Q: The target is the HIN-200 domain of mouse Pyrin and HIN domain-containing protein 1: NVPKEPSEENGHQQGSKKVMVLKVTEPFSYDVTEEKMFHATVATETEFFRVKVFDIVLKEKFIPNKVLTISNYVGCNGFINIYSASSVSEVNDGEPMNIPLSLRKSANRTPKINYLCSKKRGIFVNGVFTVCKKEEKWNYICYEIGDDTGMMEVEVYGRLTNIACNPGDKLRLICFKLIPDEEKAQLRSTTHSNMQVI

The starting binder is a nanobody, numbered sequentially: EVQLVESGGGVVQPGGSLRLSCAASGFTLRPANMYWYRQAAGIERELIARIKSNGKTKYVDSVKGRFTISRDNSENTMYLQMNSLRAEDTGLYYCAALGTTPGDEDYHYYWGQGTLVTVSS

Predicted structure:
């Protein structure tokens, strides 16, 4: 059974975890103090995890297919949060972890919109979606995204409103918050979110 | 701590000009979208101008052509140049920024205390 969603841990974790890096974003400024972070997806042989990294010197270690040991991290809201470069060491023996293809595919999957609309609790969403409509409001931009299962709204705030995106474009969303609702679920950016037009 | 401090308010005759400033501390303006609101006596606070982090502006119709919002990221300051002032422009002017505090990733408004503009003969 391959997990459909990232595995979660809660609270401060002092033990270590050996993981392979699957995917990494470029660093971006996430708050008004211009501090930077990046996102990564990592896996063990059976699970994958979403990671927020707040010490950008670690970008040089978070390279796809590299194996790392992480320790002294914090599980929060479905993410592993890494605050210090001292929490990460490279595994230099040259022996790769065997990450099943099915797990790699699951970790990279874009969820269908009907699946997102059926969720009863908030999760954070990564995926590539087609933009159908754009409406610029005073405080945010409202996009409508669609796929073969439905349509839903995406509210984009802050620095992400400066990214040029038009109907017909494909939009990569990273760490968007799902706001569940029985009739009208939506996605909403946070300061830790990122997006890219493809 | 994030703070916004307005200055530049005062008393001016109709047809006159004022320049309001909003100085930010505890953050830089560059990534933020910034706003001016005003509040006349007995009326709800209204948004009158917005400037995005990329410099794009938007205004309500009642101030278009008379007010200009701008920002100077090197001075960490936003401005509102108000020309051709009218009696109905009298009110308390607030700056606002959309951002967050450390540890909270959701967006929140941060508000200044306001600076009073009085247009009277």

A: Every structure and effect described here is computed rather than measured.

Q: Binder Lys58, in CDR2, rests against target Trp138. Would Lys58Glu likely compromise the binder's hold?

A: Yes, it likely would, so the starting design remains the current lead. The mutant has no reliable placement on the target. A negative charge may suit the electron-rich tryptophan ring less well than lysine does.

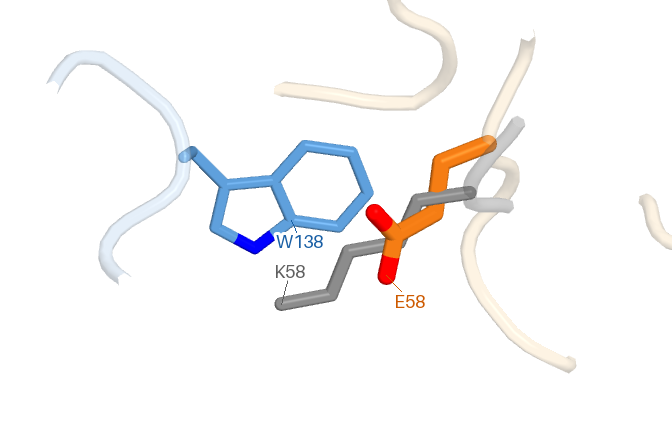
Lys58Glu beside target Trp138, with the old side chain gray, the new one orange and the target blue. Throughout, dashed lines are the polar contacts of just the one model drawn; some don't hold up in repeat predictions, and the text doesn't count them.

Q: Binder Asn54, also in CDR2, lies against target Asn162. Is Asn54Asp likely to strengthen binding?

A: No, it probably weakens it, though this prediction carries some doubt. No dependable pose emerges. Aspartate is nearly the same shape, so the added charge or lost hydrogen-bond donor may be responsible.

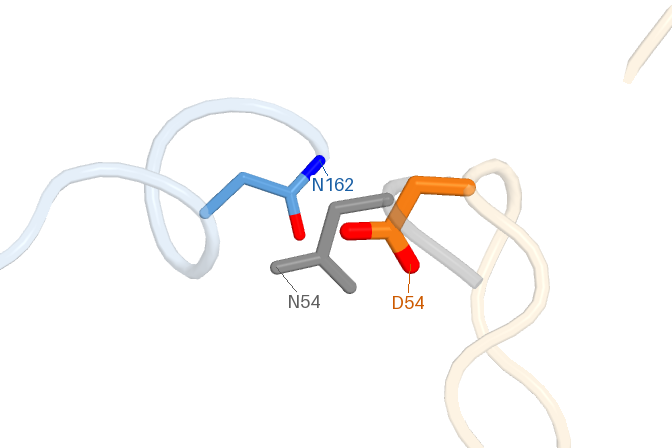
Asn54Asp with target Asn162.

Q: Binder Arg50 and Lys58 contact target Trp138, with Arg50 also hydrogen-bonding to its backbone. In CDR3, Tyr107 covers target Tyr157, Gly158, Thr190 and Thr191. What's the likely effect of Arg50His/Lys58Trp/Tyr107Gln?

A: Likely a loss in binding. The new contacts are uncertain. Removing a ring that spans two target loops could be costly, but no single mutation can be blamed.

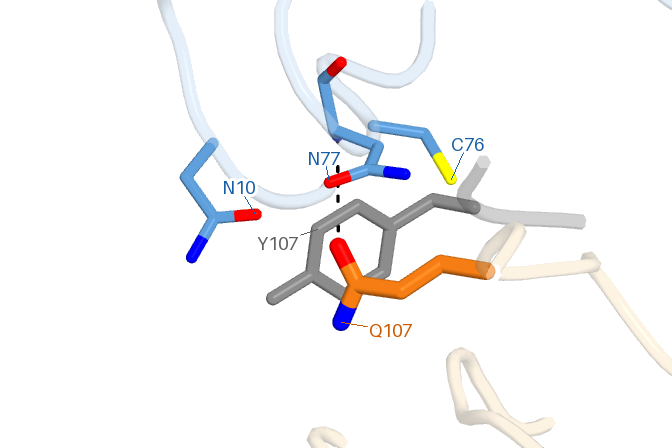
Tyr107Gln with target Asn10, Cys76 and Asn77, the old binder overlaid on the new pose.

Q: Binder Thr28, in CDR1, hydrogen-bonds to the backbone of target Val32. Is Thr28Ala worth it?

A: Probably not; binding is tentatively predicted to fall. The pose is unresolved, but alanine lacks threonine's hydroxyl, which may help position this loop.

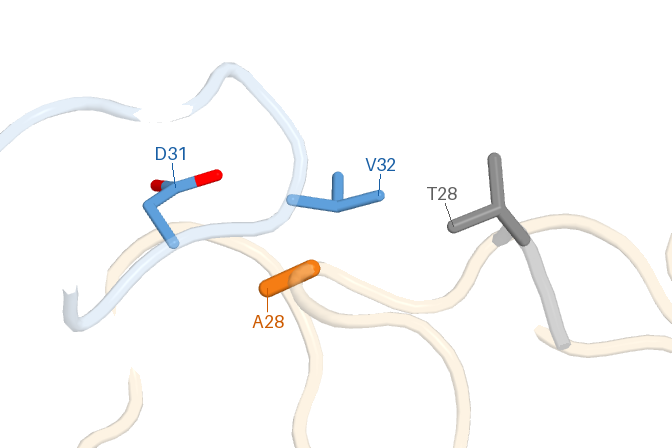
Thr28Ala with target Asp31 and Val32, the old binder overlaid on the new pose.

Q: Binder Gly26 has no consistent target contact, while Arg50 and Lys58 meet target Trp138. What would you expect from Gly26Gln/Arg50Trp/Lys58His?

A: Expect weaker binding, likely. There is no trustworthy pose to inspect. Two rigid rings might fit around Trp138 less easily than two flexible chains, although the three mutations' effects are entangled here.

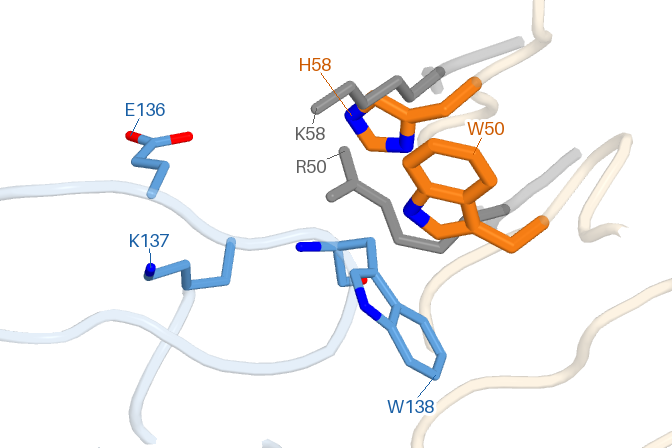
Arg50Trp/Lys58His with target Glu136, Lys137 and Trp138.

Q: Binder Gly99, in CDR3, just grazes target Val32. Does Gly99Tyr do anything to binding at all?

A: Yes, it is predicted to weaken it. The mutant cannot be placed with confidence. Tyrosine may be too bulky here, or the loop may need glycine's backbone freedom.

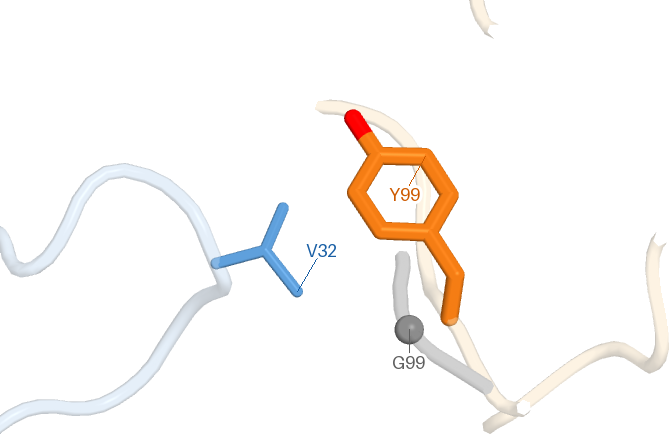
Gly99Tyr with target Val32.

Q: Binder Arg30, in CDR1, forms a salt bridge with target Glu34. Would Arg30Tyr likely compromise the hold?

A: Yes, the hold likely loosens. No clear arrangement emerges, but a neutral tyrosine cannot form a salt bridge, which suggests that positive charge matters beside this acidic target loop.

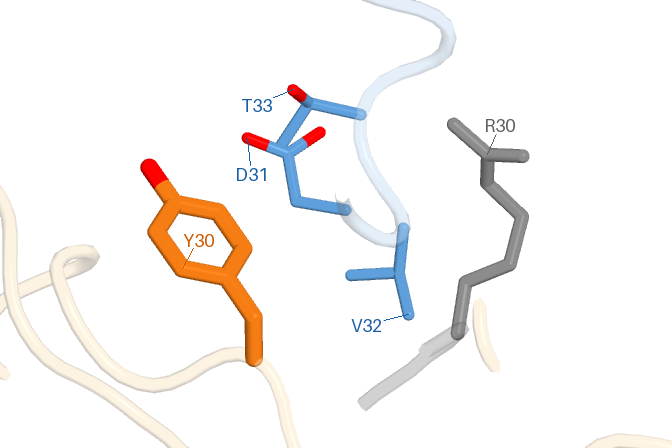
Arg30Tyr with target Asp31, Val32 and Thr33, the old binder overlaid on the new pose.

Q: Binder Phe27 leans on target Val32, Tyr107 spans the target's Tyr157 and Thr190 loops, and Tyr109 touches and hydrogen-bonds to target Asn139. Is Phe27Lys/Tyr107Gln/Tyr109His likely to strengthen binding?

A: No, it probably weakens it. The mutant's position is uncertain. Trading three large aromatics for more polar residues plausibly sacrifices packing. Both mutants containing Tyr107Gln fare worse, but neither isolates it.

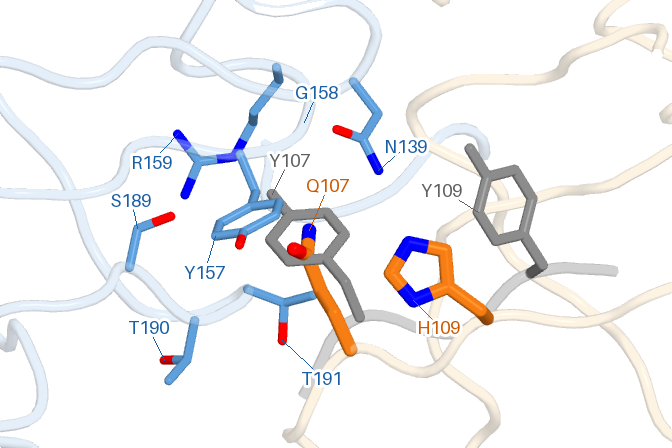
Tyr107Gln/Tyr109His with target Asn139, Tyr157, Gly158, Thr190 and Thr191.

Q: Binder Gly26, in CDR1, has no regular partner on the target. What's the likely effect of Gly26Gln alone?

A: Likely a gain in binding, and this mutant becomes the current lead. Gln26 makes no lasting contact either, but binder Arg30 now lies against target Asp31 and Thr33 and forms a salt bridge with Asp31. Replacing a flexible glycine may help indirectly by reshaping CDR1.

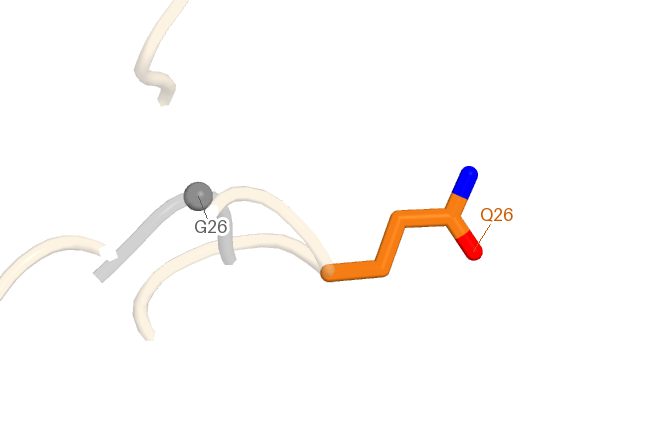
Gly26Gln, the old binder overlaid on the new pose, with no target residue near enough to draw.

Q: In the current lead, binder Tyr35 touches and hydrogen-bonds to target Asn139, while Arg50 and Lys58 rest on target Trp138. Is Tyr35Val/Arg50Met/Lys58Tyr worth it?

A: Not for binding; no change is expected, so it isn't kept. Val35 and Met50 only brush the target, while Tyr58 sits against Trp138. Binder Glu105 gains a hydrogen bond to target Thr190, binder Asn54 loses one to target Asn162, and Arg30 sheds some packing. These shifts may cancel out.

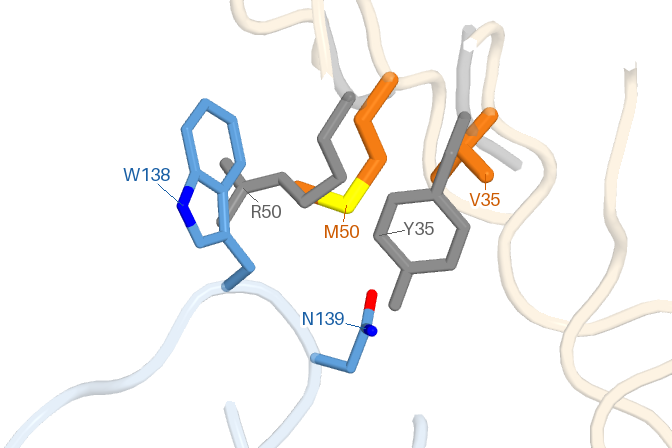
Tyr35Val/Arg50Met with target Trp138 and Asn139.

Q: Binder Glu105, in CDR3, forms a salt bridge with target Lys52, contacts Thr190, and hydrogen-bonds to His192 and, through its backbone, Thr191. What would you expect from Glu105Asp?

A: Expect much weaker binding, likely. No convincing pose appears. Aspartate keeps the charge but is one carbon shorter, so in this version of the binder it may be unable to reach all those partners together.

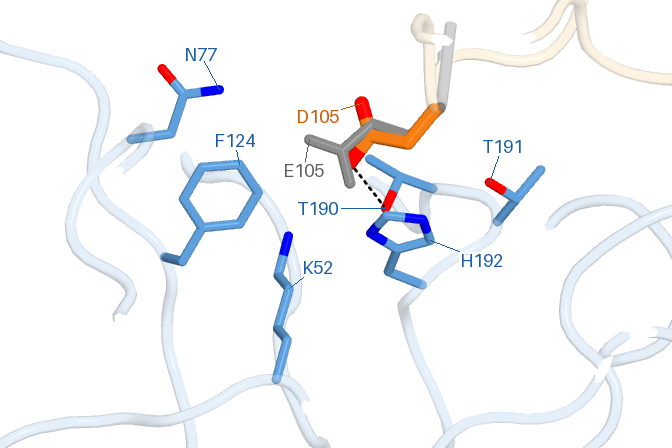
Glu105Asp with target Lys52, Thr190, Thr191 and His192.

Q: Binder Ala32, in CDR1, lightly touches target Gly158. Does Ala32Val do anything to binding?

A: Yes, it weakens predicted binding. The new valine meets target Val32, and binder Phe27 and Thr28 gain contacts along that loop. However, binder Arg30 loses its packing there and its salt bridge to target Asp31. The extra bulk may shift CDR1 into a less favorable position.

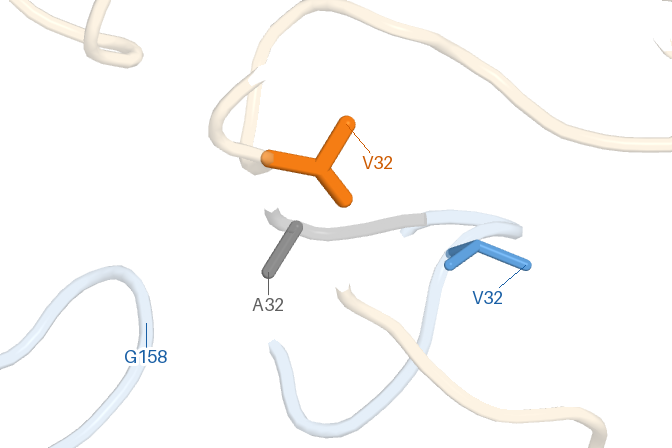
Binder Ala32Val with target Val32 and Gly158.

Q: Binder Asn33 skims target Trp138 and Asn139, Arg50 rests on Trp138, and Asp106 forms a salt bridge with target Lys177. Would Asn33Leu/Arg50His/Asp106Ala likely compromise the hold?

A: Yes, likely severely. The resulting contacts are unknown. Losing the charge that pairs with Lys177 is a plausible cause, though the other two mutations could contribute.

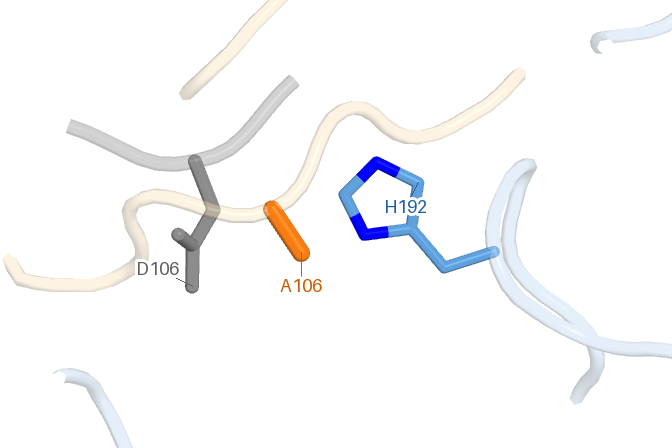
Asp106Ala with target His192, the old binder overlaid on the new pose.

Q: Binder Tyr109, in CDR3, lies against target Asn139. Is Tyr109Asp likely to strengthen binding?

A: No, it probably weakens it greatly. The prediction settles on no firm pose. Aspartate may be too short to reach Asn139, and it adds negative charge to an already acidic binder loop.

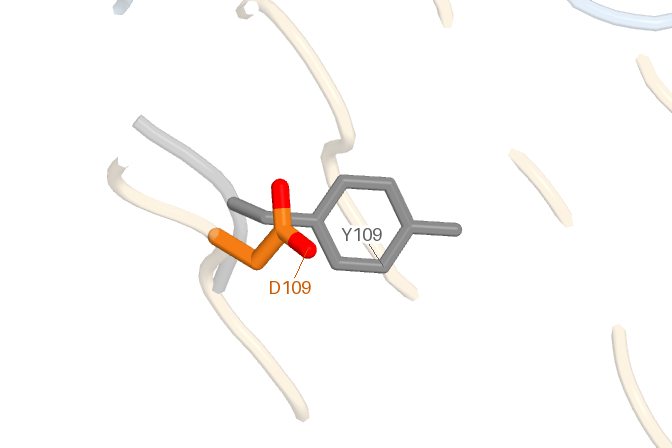
Tyr109Asp, the old binder overlaid on the new pose, with no target residue near enough to draw.

Q: Binder Asn33 grazes target Trp138 and Asn139, Asp104 has no stable target contact, and Tyr109 meets Asn139. What's the likely effect of Asn33Asp/Asp104Ser/Tyr109Lys?

A: Likely a gain in binding, so all three join Gly26Gln in the current lead. Lys109 hydrogen-bonds to Asn139, Asp33 brushes target Gly158 and Thr161, and Ser104 has no steady partner. Binder Arg30 switches its salt bridge from target Asp31 to Glu34, while binder Phe27 and Pro31 settle against target Val32. Lysine's reach or a less acidic CDR3 may help, but the credit belongs to the set.

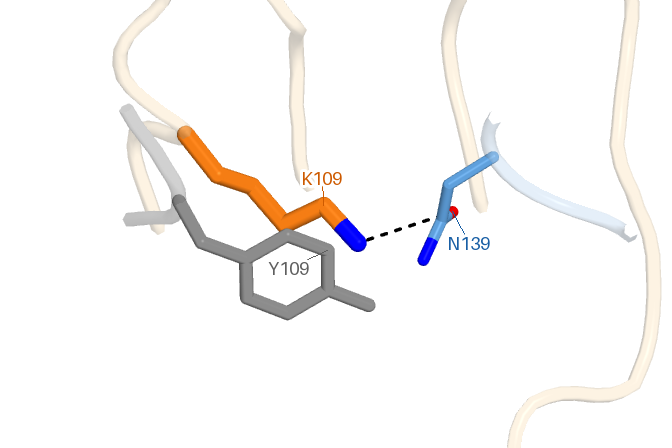
Tyr109Lys with target Asn139.

Q: Binder Thr100, in CDR3, now makes only glancing contact with target Thr191. Is Thr100Ala worth it?

A: Probably, yes. A gain in binding is predicted, and the current lead takes on this mutation. Ala100 lightly touches target Asp31, Val32 and Thr191. Binder Tyr35 loses its packing with target Asn139, and Glu105 loses hydrogen bonds to target Thr190 and His192, so the contacts don't explain the gain.

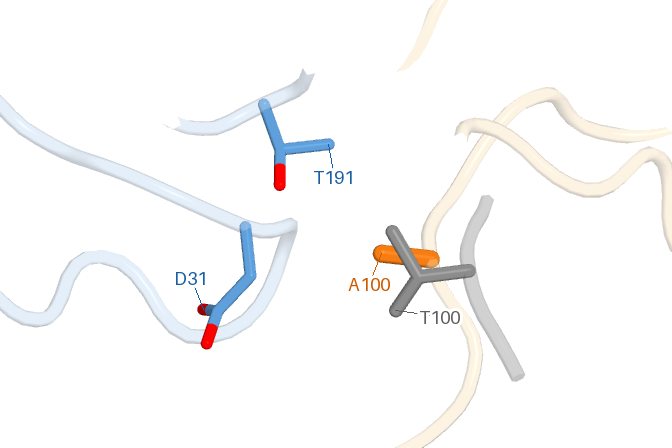
Thr100Ala with target Asp31 and Thr191.

Q: Binder Glu105 still pairs with target Lys52 and lies along Thr190 to His192. What would you expect if Glu105Asp were applied to this current lead?

A: Expect roughly unchanged binding, so Glu105 stays. Asp105 keeps the salt bridge, packing and backbone hydrogen bonds, and adds a hydrogen bond to Thr190. Binder Lys56 also gains a salt bridge with target Glu136. Given the large predicted loss earlier, the intervening mutations may let CDR3 accommodate the shorter side chain.

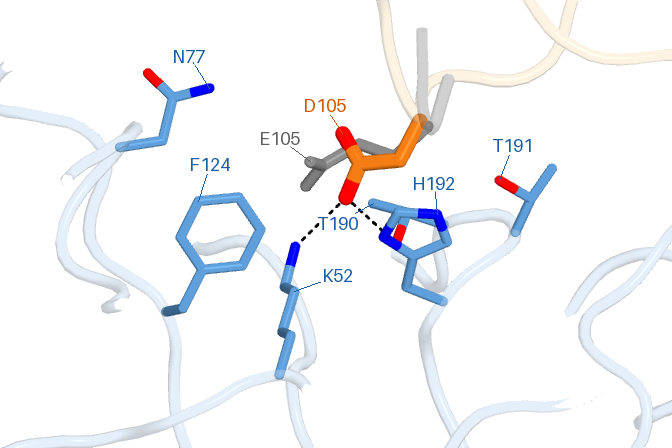
Glu105Asp with target Lys52, Asn77, Phe124 and Thr190 to His192.

Q: The binder's own Lys52, in CDR2, hydrogen-bonds to the backbone of target Thr161, in a helix. Does Lys52Tyr do anything to binding?

A: Yes, it is predicted to weaken it sharply. No reliable pose results. Lysine's flexible chain and amino group suit a backbone carbonyl, and a rigid ring probably cannot reproduce that fit.

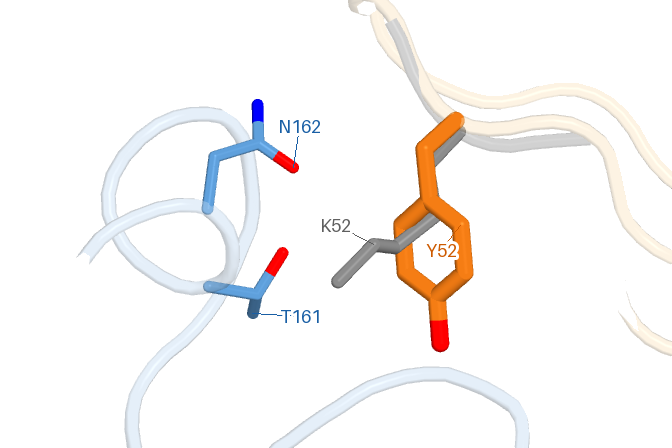
Binder Lys52Tyr with target Thr161 and Asn162.

Q: Binder Leu98, in CDR3, only skims target Val32, Tyr157 and Gly158. Would Leu98Ser likely compromise the hold?

A: Yes, likely by a lot. Ser98 has no persistent target contact. Despite some new contacts elsewhere, binder Arg30 and Asp106 lose their salt bridges to target Glu34 and Lys177. Leucine's hydrophobic bulk may brace the loops that present those charges.

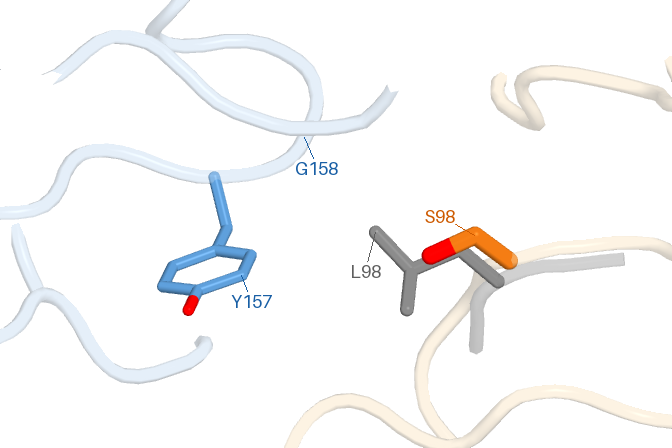
Leu98Ser with target Tyr157 and Gly158.

Q: Which design comes out best overall?

A: The one carrying Gly26Gln/Asn33Asp/Thr100Ala/Asp104Ser/Tyr109Lys. It is predicted to bind far better than the start, with moderate confidence in its modelled interface.

Its sequence is: EVQLVESGGGVVQPGGSLRLSCAASQFTLRPADMYWYRQAAGIERELIARIKSNGKTKYVDSVKGRFTISRDNSENTMYLQMNSLRAEDTGLYYCAALGATPGSEDYHKYWGQGTLVTVSS

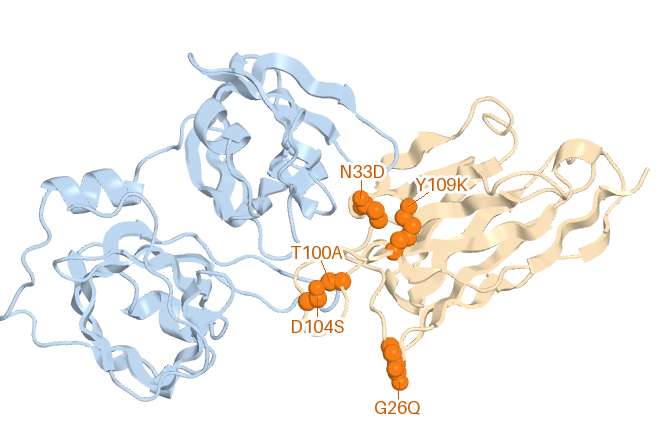
The final complex, with the target pale blue, the binder pale orange and side chains that differ from the start as orange spheres.

Q: What does this target want from a binder?

A: In CDR3, the predictions favor acidic residues at binder positions 105 and 106, facing target Lys52 and Lys177. Glutamate is safer at 105, since tolerance for aspartate depends on the rest of the binder. They also favor keeping Tyr107 across the target's Tyr157 and Thr190 loops, and a long hydrogen-bond donor at 109 for target Asn139, though that evidence comes largely from combined mutations.

In CDR1 and CDR2, they favor positive Arg30 beside target Asp31 and Glu34, Lys52 reaching the backbone of target Thr161, and neutral polar Ser53 and Asn54 at target Asn162. Binder Leu47, Arg50, Lys58 and Val60 surround target Trp138, with some latitude at 50 and 58. Positions with little direct contact matter too: glutamine is favored at 26, leucine at 98, and small residues at 99 and 100.

The predictions argue against acids at binder positions 58, 109 and probably 54, tyrosine at 30, 52 or 99, valine at 32, serine at 98, and probably alanine at 28.